# Nanobody variants against a bacterial YCII-related domain-containing protein

Target, a bacterial YCII-related domain-containing protein: MKKFVVMLKDKKAGELTQELLIQHIEHLRKMNDEGKLFICGPFKDNDKAIQIILCESLGEAINLVESDPFVKEGYYATYEVSELLEANEENNWLIDIPQTKDNLT

Starting binder, a nanobody (VHH): ELQLVESGGGLVQAGGSLTVSCAASGDILSYDTLGWSRQAPGKERELVAEIKSDGSTRYADTVKGRFTISRDNAKNTLYLQMNSLKPEDTAMYYCAALYIAPGLFRKHWGQGTQVTVSG

Predicted complex (target, then binder):
């Protein structure tokens, strides 16, 4: 399982209905029940939100986020899906991966 | 930040034609795919047409042979030519820009332009 960070941005103020919110929550519950939602929530700036999705590929992550009613209905005008390379003690904070080596001067 | 603004919507009779445009504030050549989607009242937003950076196109089955997507890179503008319009084509039309790279996907939507087909 890989982690994909979904950033939702450019919220359309005044366009959130209770029905849209409930549909969004049901989408989140479905992902969570399937073990595909690591964490999610809006930022305090009231314009952005994050979802961290657990799945096998970028394509699967895109399909999951595009099933979100907030995305389908354009409540957020912009979204971005990025594969996260998790850094931790077990992988020595990614010191030896190709991306790190390519970026070193 | 990329901004997309649609225009050219309006009222048209069934069988008629209309072109909608999408003006971009940034360079649309930096995006891998540009596209049009539409949303009718009470329905979900659906893909209508896409054009990739290599010029290849894709259309929803419901519009094939009637709609043509194109772009003018010098004007940073995306077009949708709609012919043989039907009442079922009535919807808000949105343009989108997709950036795709290894491990990264980004999508921007415009604000939409209304197309209404009567008769």
């Amino acid at each position: 399982m890989k982690k994909f960070v979904v950033m939702l941005k450019d919220k359309k103020a005044g366009e959130l209905t209770q029905e849209l919110l409930i549909q969004h929550i049901e989408h989140l519950r479905k992902m969570n029940d399937e073990g595909k939602l690591f964490i999610c929530g809006p930022f305090k700036d009231n314009d952005k939100a994050i979802q961290i999705i657990l799945c096998e590929s970028l394509g699967e992550a895109i399909n999951l986020v595009e099933s979100d009613p907030f995305v389908k209905e354009g409540y957020y005008a912009t979204y971005e899906v990025s594969e996260l390379l998790e850094a931790n003690e077990e992988n020595n904070w990614l010191i030896d991966i190709p991306q790190t080596k390519d970026n070193l001067t | 930040e990329l901004q997309l603004v649609e225009s050219g919507g309006g009222l048209v009779q069934a069988g008629g034609s209309l072109t909608v445009s999408c003006a971009a504030s940034g360079d649309i050549l930096s995006y891998d795919t540009l596209g049009w989607s539409r949303q009718a009242p009470g329905k979900e937003r659906e893909l209508v047409a896409e054009i990739k950076s290599d010029g290849s196109t894709r259309y929803a089955d419901t519009v094939k042979g009637r709609f043509t997507i194109s772009r003018d890179n010098a004007k940073n503008t995306l077009y949708l030519q709609m012919n043989s319009l039907k009442p079922e084509d009535t919807a808000m039309y949105y343009c989108a820009a997709l950036y795709i790279a290894p491990g990264l996907f980004r999508k921007h939507w415009g604000q939409g332009t209304q197309v209404t087909v009567s008769g």

The site centres on the target strand from A77 to E83, alongside helix residues including L58, I62, E66, K72 and E73. Binder residues G103 to W109, the end of CDR3 and the next framework position, pair with that strand through backbone hydrogen bonds. Elsewhere in the framework, binder Q39 hydrogen-bonds to target E73, and binder E44 forms a salt bridge with target K72. Numbering is sequential along each chain and follows no antibody scheme.

Every structure and binding outcome here is computed rather than measured. Each variant is built from and compared with the incumbent, the best design so far, and all substitutions are in the binder.

## L104->F

In CDR3, L104 rests against target E80 and S82. The L104->F variant is predicted to engage the target more strongly than the starting design does. F104 touches the same residues, so its broader, flatter side chain probably covers this part of the strand better. The substitution is carried forward.

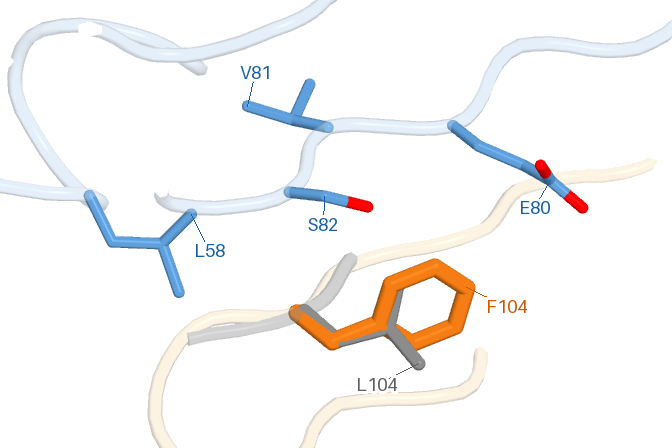
L104->F beside target L58, E80, V81 and S82, with the old side chain gray, the new one orange and target residues blue. In every panel, a dashed line is a polar contact in that particular model; some don't hold up in repeat predictions, and the text doesn't count them.

## F104->Y and K107->W

F104 covers target E80 and S82, while K107 lies against target Y79 and pairs with its backbone. With both substitutions introduced, predicted affinity falls sharply, and the incumbent stays. No reliable bound arrangement emerges, so contacts cannot show which change is responsible.

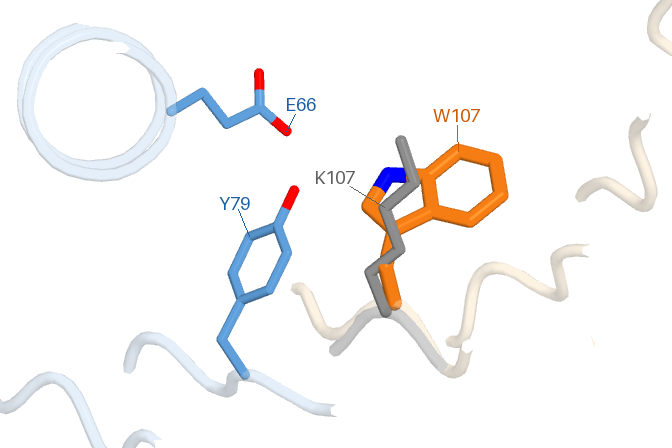
K107->W near target E66 and Y79, with the variant overlaid on the earlier design's pose.

## F105->L

F105 sits among target I62, Y79 and V81 and shares a backbone hydrogen bond with V81. If the binder undergoes F105->L, its complex is expected to form less readily.

Leucine keeps the backbone bond and still reaches I62 and Y79, but loses the packing against V81. It likely underfills this hydrophobic patch. A new salt bridge from binder K107 to target E66 does not compensate, nor does the separation of binder E1 from like-charged target D10. F105 stays.

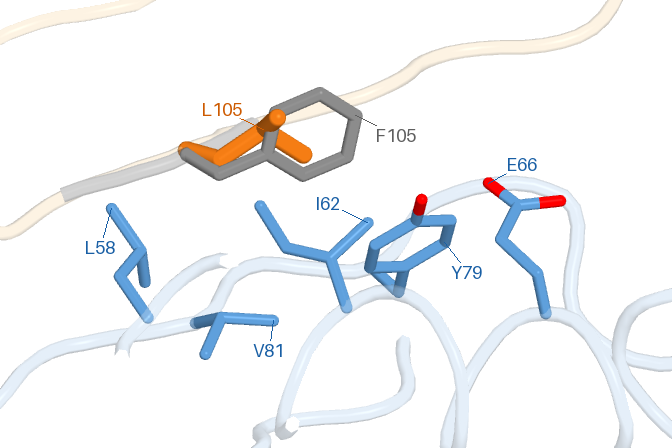
F105->L among target L58, I62, E66, Y79 and V81.

## K107->N and H108->T

K107 lies along target Y79, and H108 both leans on and hydrogen-bonds to target T78. This variant is predicted to engage the target less strongly than the incumbent does, and is dropped.

N107 keeps the Y79 contacts and adds a hydrogen bond there, while T108 keeps the bond to T78 without the packing. Losing the histidine ring or the lysine's charge could explain the decline.

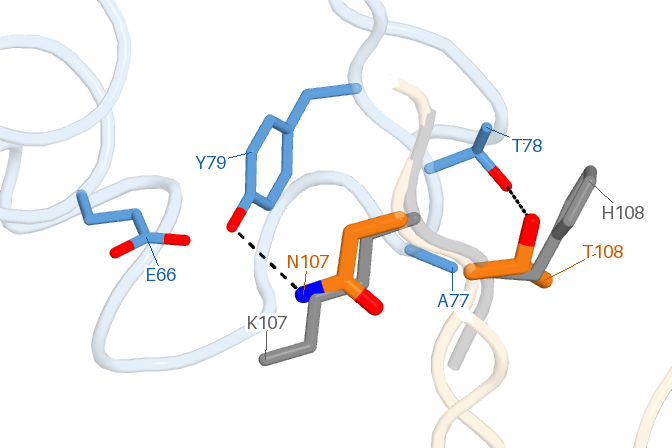
K107->N and H108->T with target E66, A77, T78 and Y79.

## F104->P and R106->S

F104 touches target E80 and S82, and R106 lies against E80 in a salt bridge. With these substitutions introduced, computed affinity drops steeply, and neither is kept. The binder cannot be placed with confidence. Proline may distort the pairing strand, and serine cannot supply a salt bridge, but their effects are not separated.

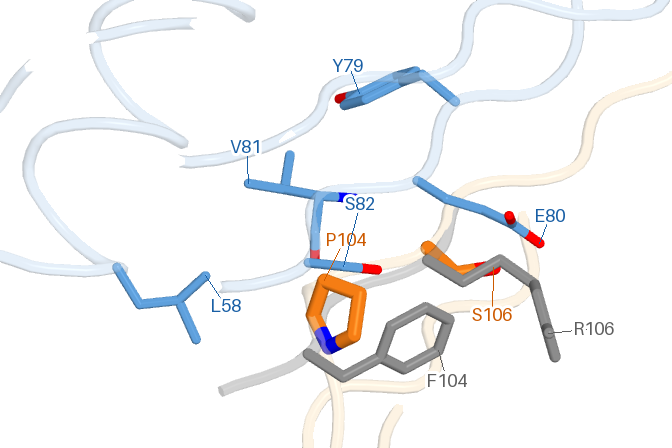
F104->P and R106->S overlaid on the earlier design's pose, near target E80, V81 and S82.

## R106->N

R106 meets target E80 through both packing and charge. If the binder undergoes R106->N, its complex is predicted to form less readily. N106 still touches E80, but the salt bridge is gone, and one gained between binder K107 and target E66 does not make up the difference. This single substitution suggests that positive charge opposite E80 is useful. R106 stays.

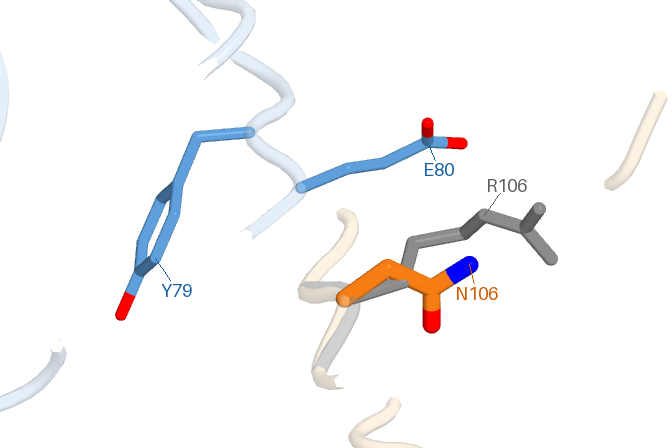
R106->N beside target Y79 and E80.

## F105->W and R106->I

F105 occupies the patch formed by target I62, Y79 and V81, and R106 pairs with target E80. The modelled variant engages the target far less strongly than the incumbent does, and is set aside.

W105 keeps the old contacts and also reaches target E66, which gains a salt bridge to binder K107. I106 touches target T78 and E80, but the E80 salt bridge and the bond from binder H108 to T78 both disappear. Added bulk seems a poor exchange for these polar interactions.

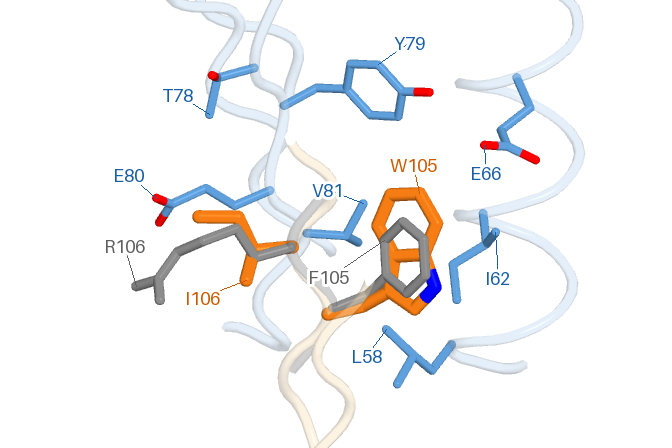
F105->W and R106->I with target I62, E66, T78, Y79, E80 and V81.

## F104->T and K107->L

F104 spans target E80 and S82, and K107 runs alongside target Y79. With this pair introduced, predicted affinity falls a long way, so the incumbent stands.

T104 trades the ring's packing for a hydrogen bond to S82, and binder F105 loses its side-chain contact with target V81. L107 preserves the Y79 contacts but carries no charge. Looser packing and a less positive binder may both contribute.

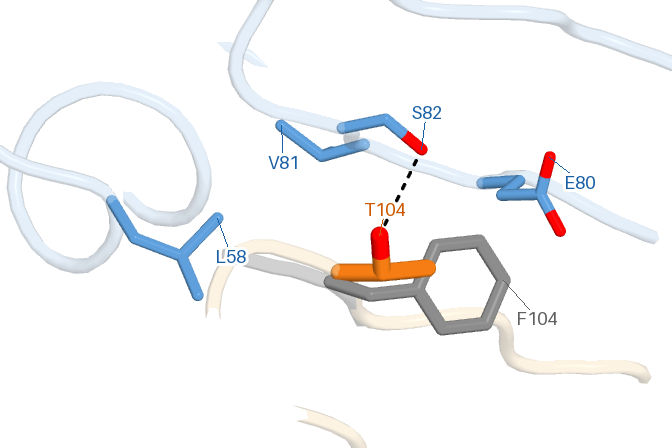
F104->T beside target L58, E80, V81 and S82.

## F104->E and H108->Y

F104 lies over target E80 and S82, while H108 touches and hydrogen-bonds to target T78. If the binder takes both substitutions, its complex is expected to form far less readily.

E104 bonds to S82 but gives up the packing, and Y108 touches T78 without a hydrogen bond. Binder R106 loses its salt bridge to E80, although binder K107 gains one to target E66. An extra carboxylate probably suits this acidic strand poorly. Neither substitution is kept.

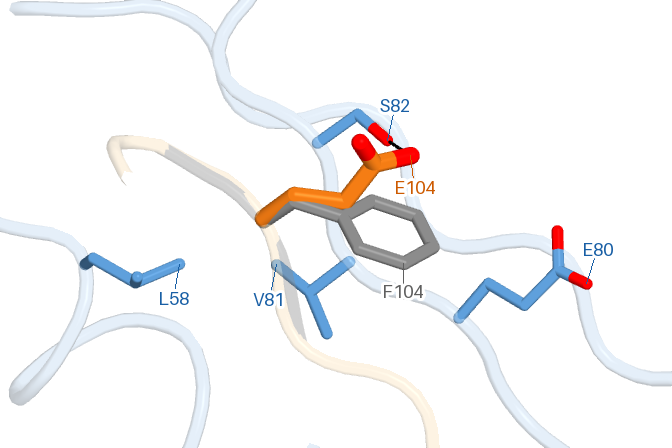
F104->E near target L58, E80, V81 and S82.

## F104->Y and K107->Y

F104 contacts target E80 and S82, and K107 contacts target Y79. The double tyrosine variant is predicted to engage the target much less strongly than the incumbent does, and is dropped.

Both tyrosines retain the old contacts, Y104 adds a hydrogen bond to E80, and binder W109 now touches target G74. These contacts do not explain the loss, though removing the charge at 107 is a possible cause.

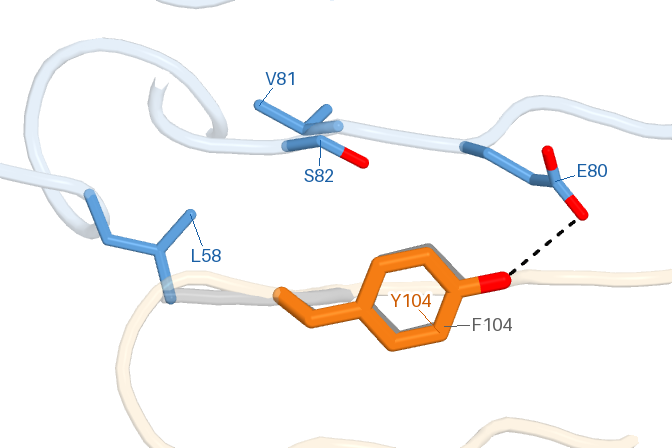
F104->Y with target L58, E80, V81 and S82.

## F104->L and R106->S

F104 rests on target E80 and S82, with R106 salt-bridged to E80. With leucine and serine introduced, computed affinity falls heavily, and the incumbent remains. There is no dependable model of the complex. The result fits the earlier single substitutions, which favor phenylalanine over leucine at 104 and arginine over a neutral residue at 106.

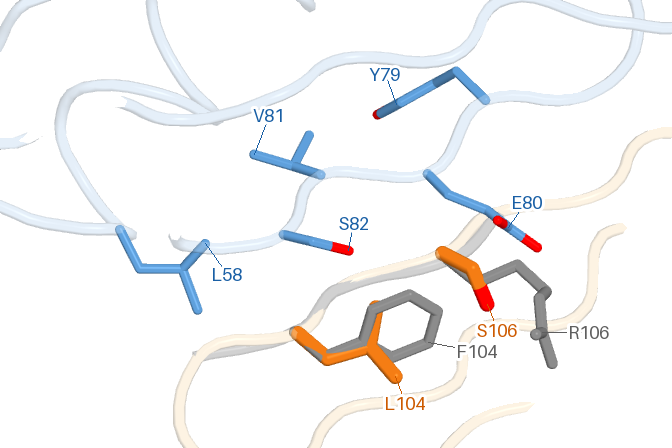
F104->L and R106->S with target L58, Y79, E80, V81 and S82.

## K107->D

K107 leans on target Y79 and hydrogen-bonds to its backbone. If the binder undergoes K107->D, its complex is predicted to form far less readily, so lysine stays.

The bound geometry is too uncertain to assign contacts. Since K107 reaches target E66 in several other variants, aspartate probably places a negative charge near that glutamate, while offering less side chain to lie against Y79.

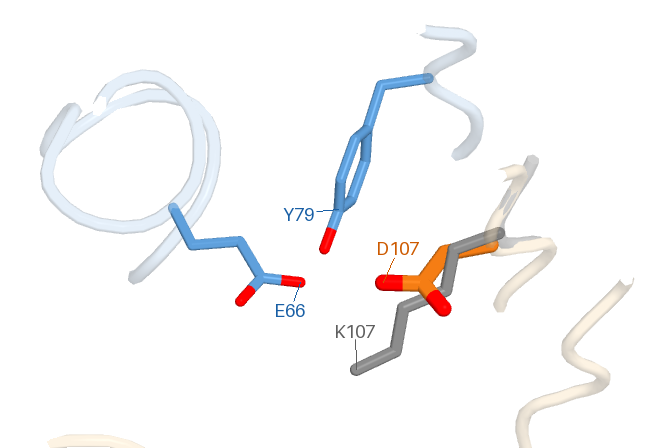
K107->D overlaid on the earlier design's pose, beside target E66 and Y79.

## G103->N and H108->F

G103 makes a backbone hydrogen bond with target E83, and H108 bonds to and rests against target T78. In the prediction, this variant engages the target less strongly than the incumbent does, and it is not kept.

Both hydrogen bonds vanish. N103 only grazes target L58, V81, S82 and E83, while F108 still lies against T78. Binder F104 slips off S82, suggesting that a side chain at 103 disturbs this end of the pairing. Binder K107 gains a salt bridge to target E66, apparently too little to compensate.

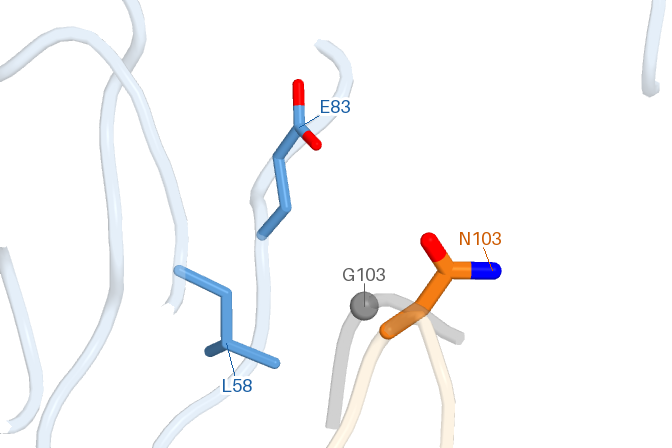
G103->N near target L58 and E83.

## L29->S and A101->S

L29, in CDR1, has no lasting contact with the target, and A101, in CDR3, only brushes target L58. With both serines introduced, predicted affinity rises, and this variant becomes the incumbent.

Neither serine adds a contact, but binder I100 now settles against L58. The benefit may come indirectly through loop shape, and cannot be assigned to either substitution alone.

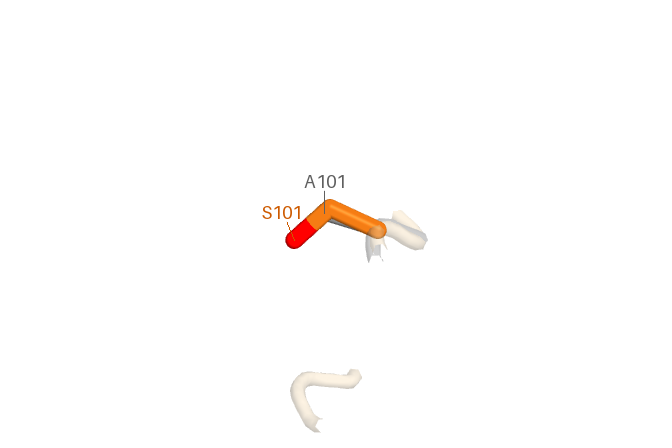
A101->S, with no target residue near enough to be drawn.

## G103->L and H108->A

G103 pairs with the backbone of target E83, and H108 hydrogen-bonds to target T78. If the binder undergoes both substitutions, its complex is expected to form much less readily.

L103 loses the backbone bond and merely skims the target, while A108 touches T78 without bonding to it. Binder I100 loses its packing against target L58, and binder F104 against target S82. A new bond from binder R45 to the backbone of target E73 does not rescue the variant. Glycine likely permits a loop shape that larger residues disrupt, though the change at 108 may share the blame. The incumbent stands.

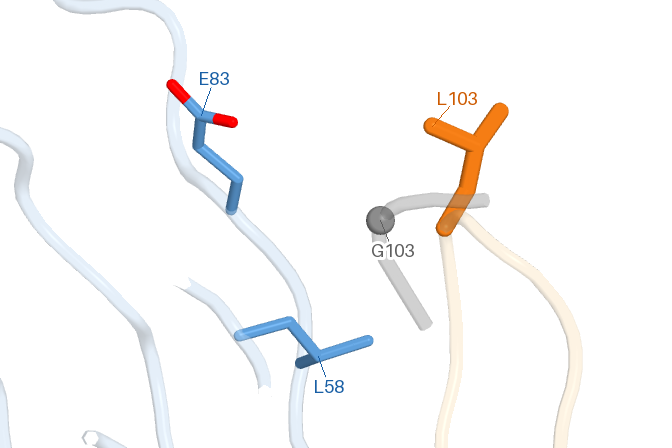
G103->L beside target L58 and E83.

## L98->E and I100->L

Within CDR3, L98 makes no consistent target contact and I100 rests against target L58. This variant is predicted to engage the target more strongly than the incumbent does, and both substitutions are carried forward. The contacts do not explain the gain: E98 sits near like-charged target E66, and L100 only just reaches L58.

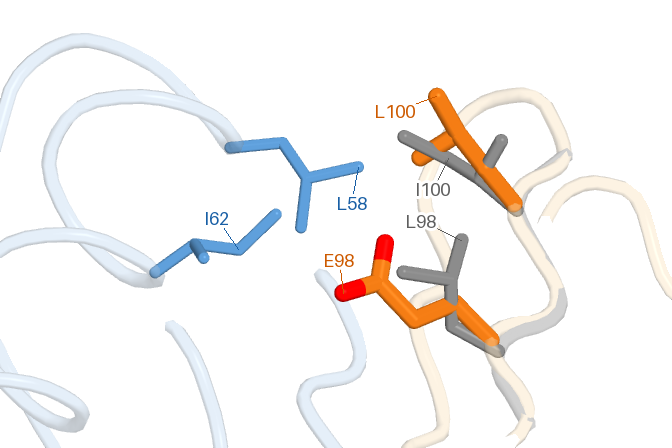
I100->L and L98->E with target L58 and I62.

## F104->I and R106->A

F104 covers target E80 and S82, and R106 forms the salt bridge to E80. With these substitutions introduced, modelled affinity falls, and neither is kept.

I104 makes only glancing contact with target L58, V81 and S82. A106 touches E80 without pairing charges, and binder H108 loses its hydrogen bond to target T78. Reduced coverage and lost polar interactions are both plausible causes.

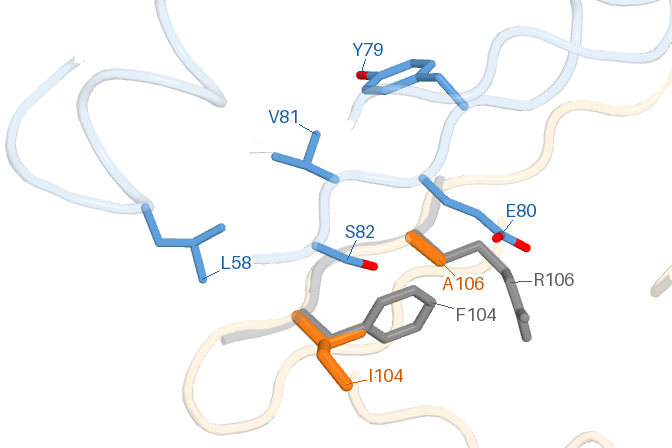
F104->I and R106->A near target L58, Y79, E80, V81 and S82.

## T33->V and F104->Y

T33, in CDR1, has no stable target contact, while F104 lies across target E80 and S82. If the binder undergoes both substitutions, its complex is predicted to form about as readily, and the incumbent stays.

V33 gains no contact. Y104 keeps the packing and hydrogen-bonds to E80, but binder R106 loses its salt bridge there. Binder E1 and R45 also move clear of like-charged target E80 and K12, respectively, so gains and losses may cancel. Tyrosine appears tolerable at 104, which points to position 107 in the earlier variants containing F104->Y.

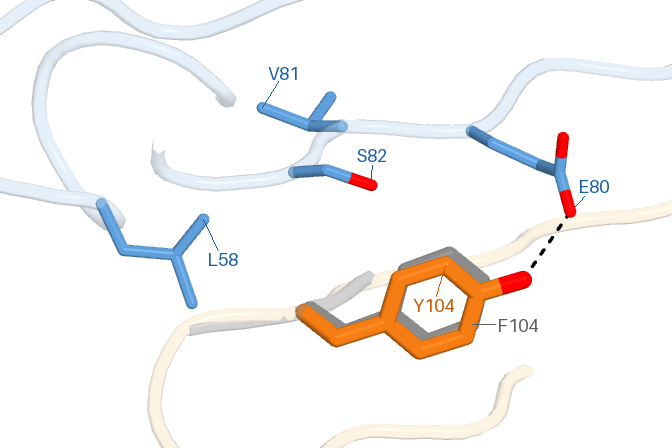
F104->Y beside target L58, E80, V81 and S82.

## F104->R and F105->P

F104 contacts target E80 and S82, while F105 nestles among target I62, Y79 and V81 and bonds to the V81 backbone. This variant is computed to engage the target far less strongly than the incumbent does, and is dropped. No trustworthy placement results. Proline lacks the backbone NH used in strand pairing, and both aromatic rings are gone, so the central interface probably cannot assemble.

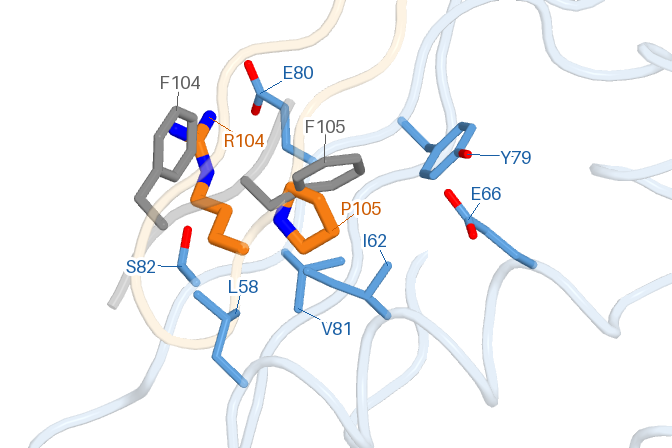
F105->P and F104->R overlaid on the earlier design's pose, near target I62, Y79, E80, V81 and S82.

## The design with L29->S, L98->E, I100->L, A101->S and L104->F

The best design overall is: ELQLVESGGGLVQAGGSLTVSCAASGDISSYDTLGWSRQAPGKERELVAEIKSDGSTRYADTVKGRFTISRDNAKNTLYLQMNSLKPEDTAMYYCAAEYLSPGFFRKHWGQGTQVTVSG

It is predicted to bind far better than the starting design, and its interface is modelled with confidence. It retains the strand pairing and framework contacts, and binder E1 also forms a salt bridge with target K9.

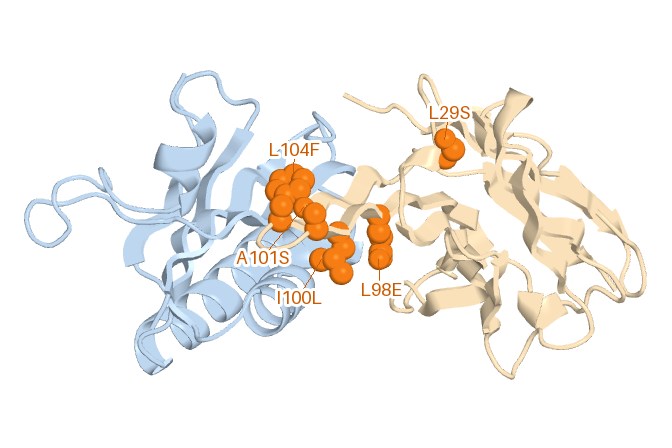
The whole final complex, with the target pale blue, the binder pale orange and side chains that differ from the start as orange spheres.

## What this target wants from a binder

The predictions favor a binder that extends the target's sheet, with the backbones of G103, F105, K107 and W109 bonded to target E83, V81, Y79 and A77, respectively. They favor an aromatic ring at 104 over target E80 and S82, and phenylalanine at 105 against target I62, Y79 and V81. Positive side chains suit the next positions: arginine at 106 for target E80, and lysine at 107 along target Y79, within reach of E66.

Glycine at 103 and histidine at 108, which both touches and bonds to target T78, also appear preferred, though neither is varied alone. The substitutions kept at 29, 98, 100 and 101 are supported only as pairs.

The predictions argue most directly against leucine in place of either phenylalanine, removing the charge at 106, and reversing it at 107. Paired substitutions also suggest avoiding proline in the pairing strand, small or acidic residues at 104, and aromatic residues at 107.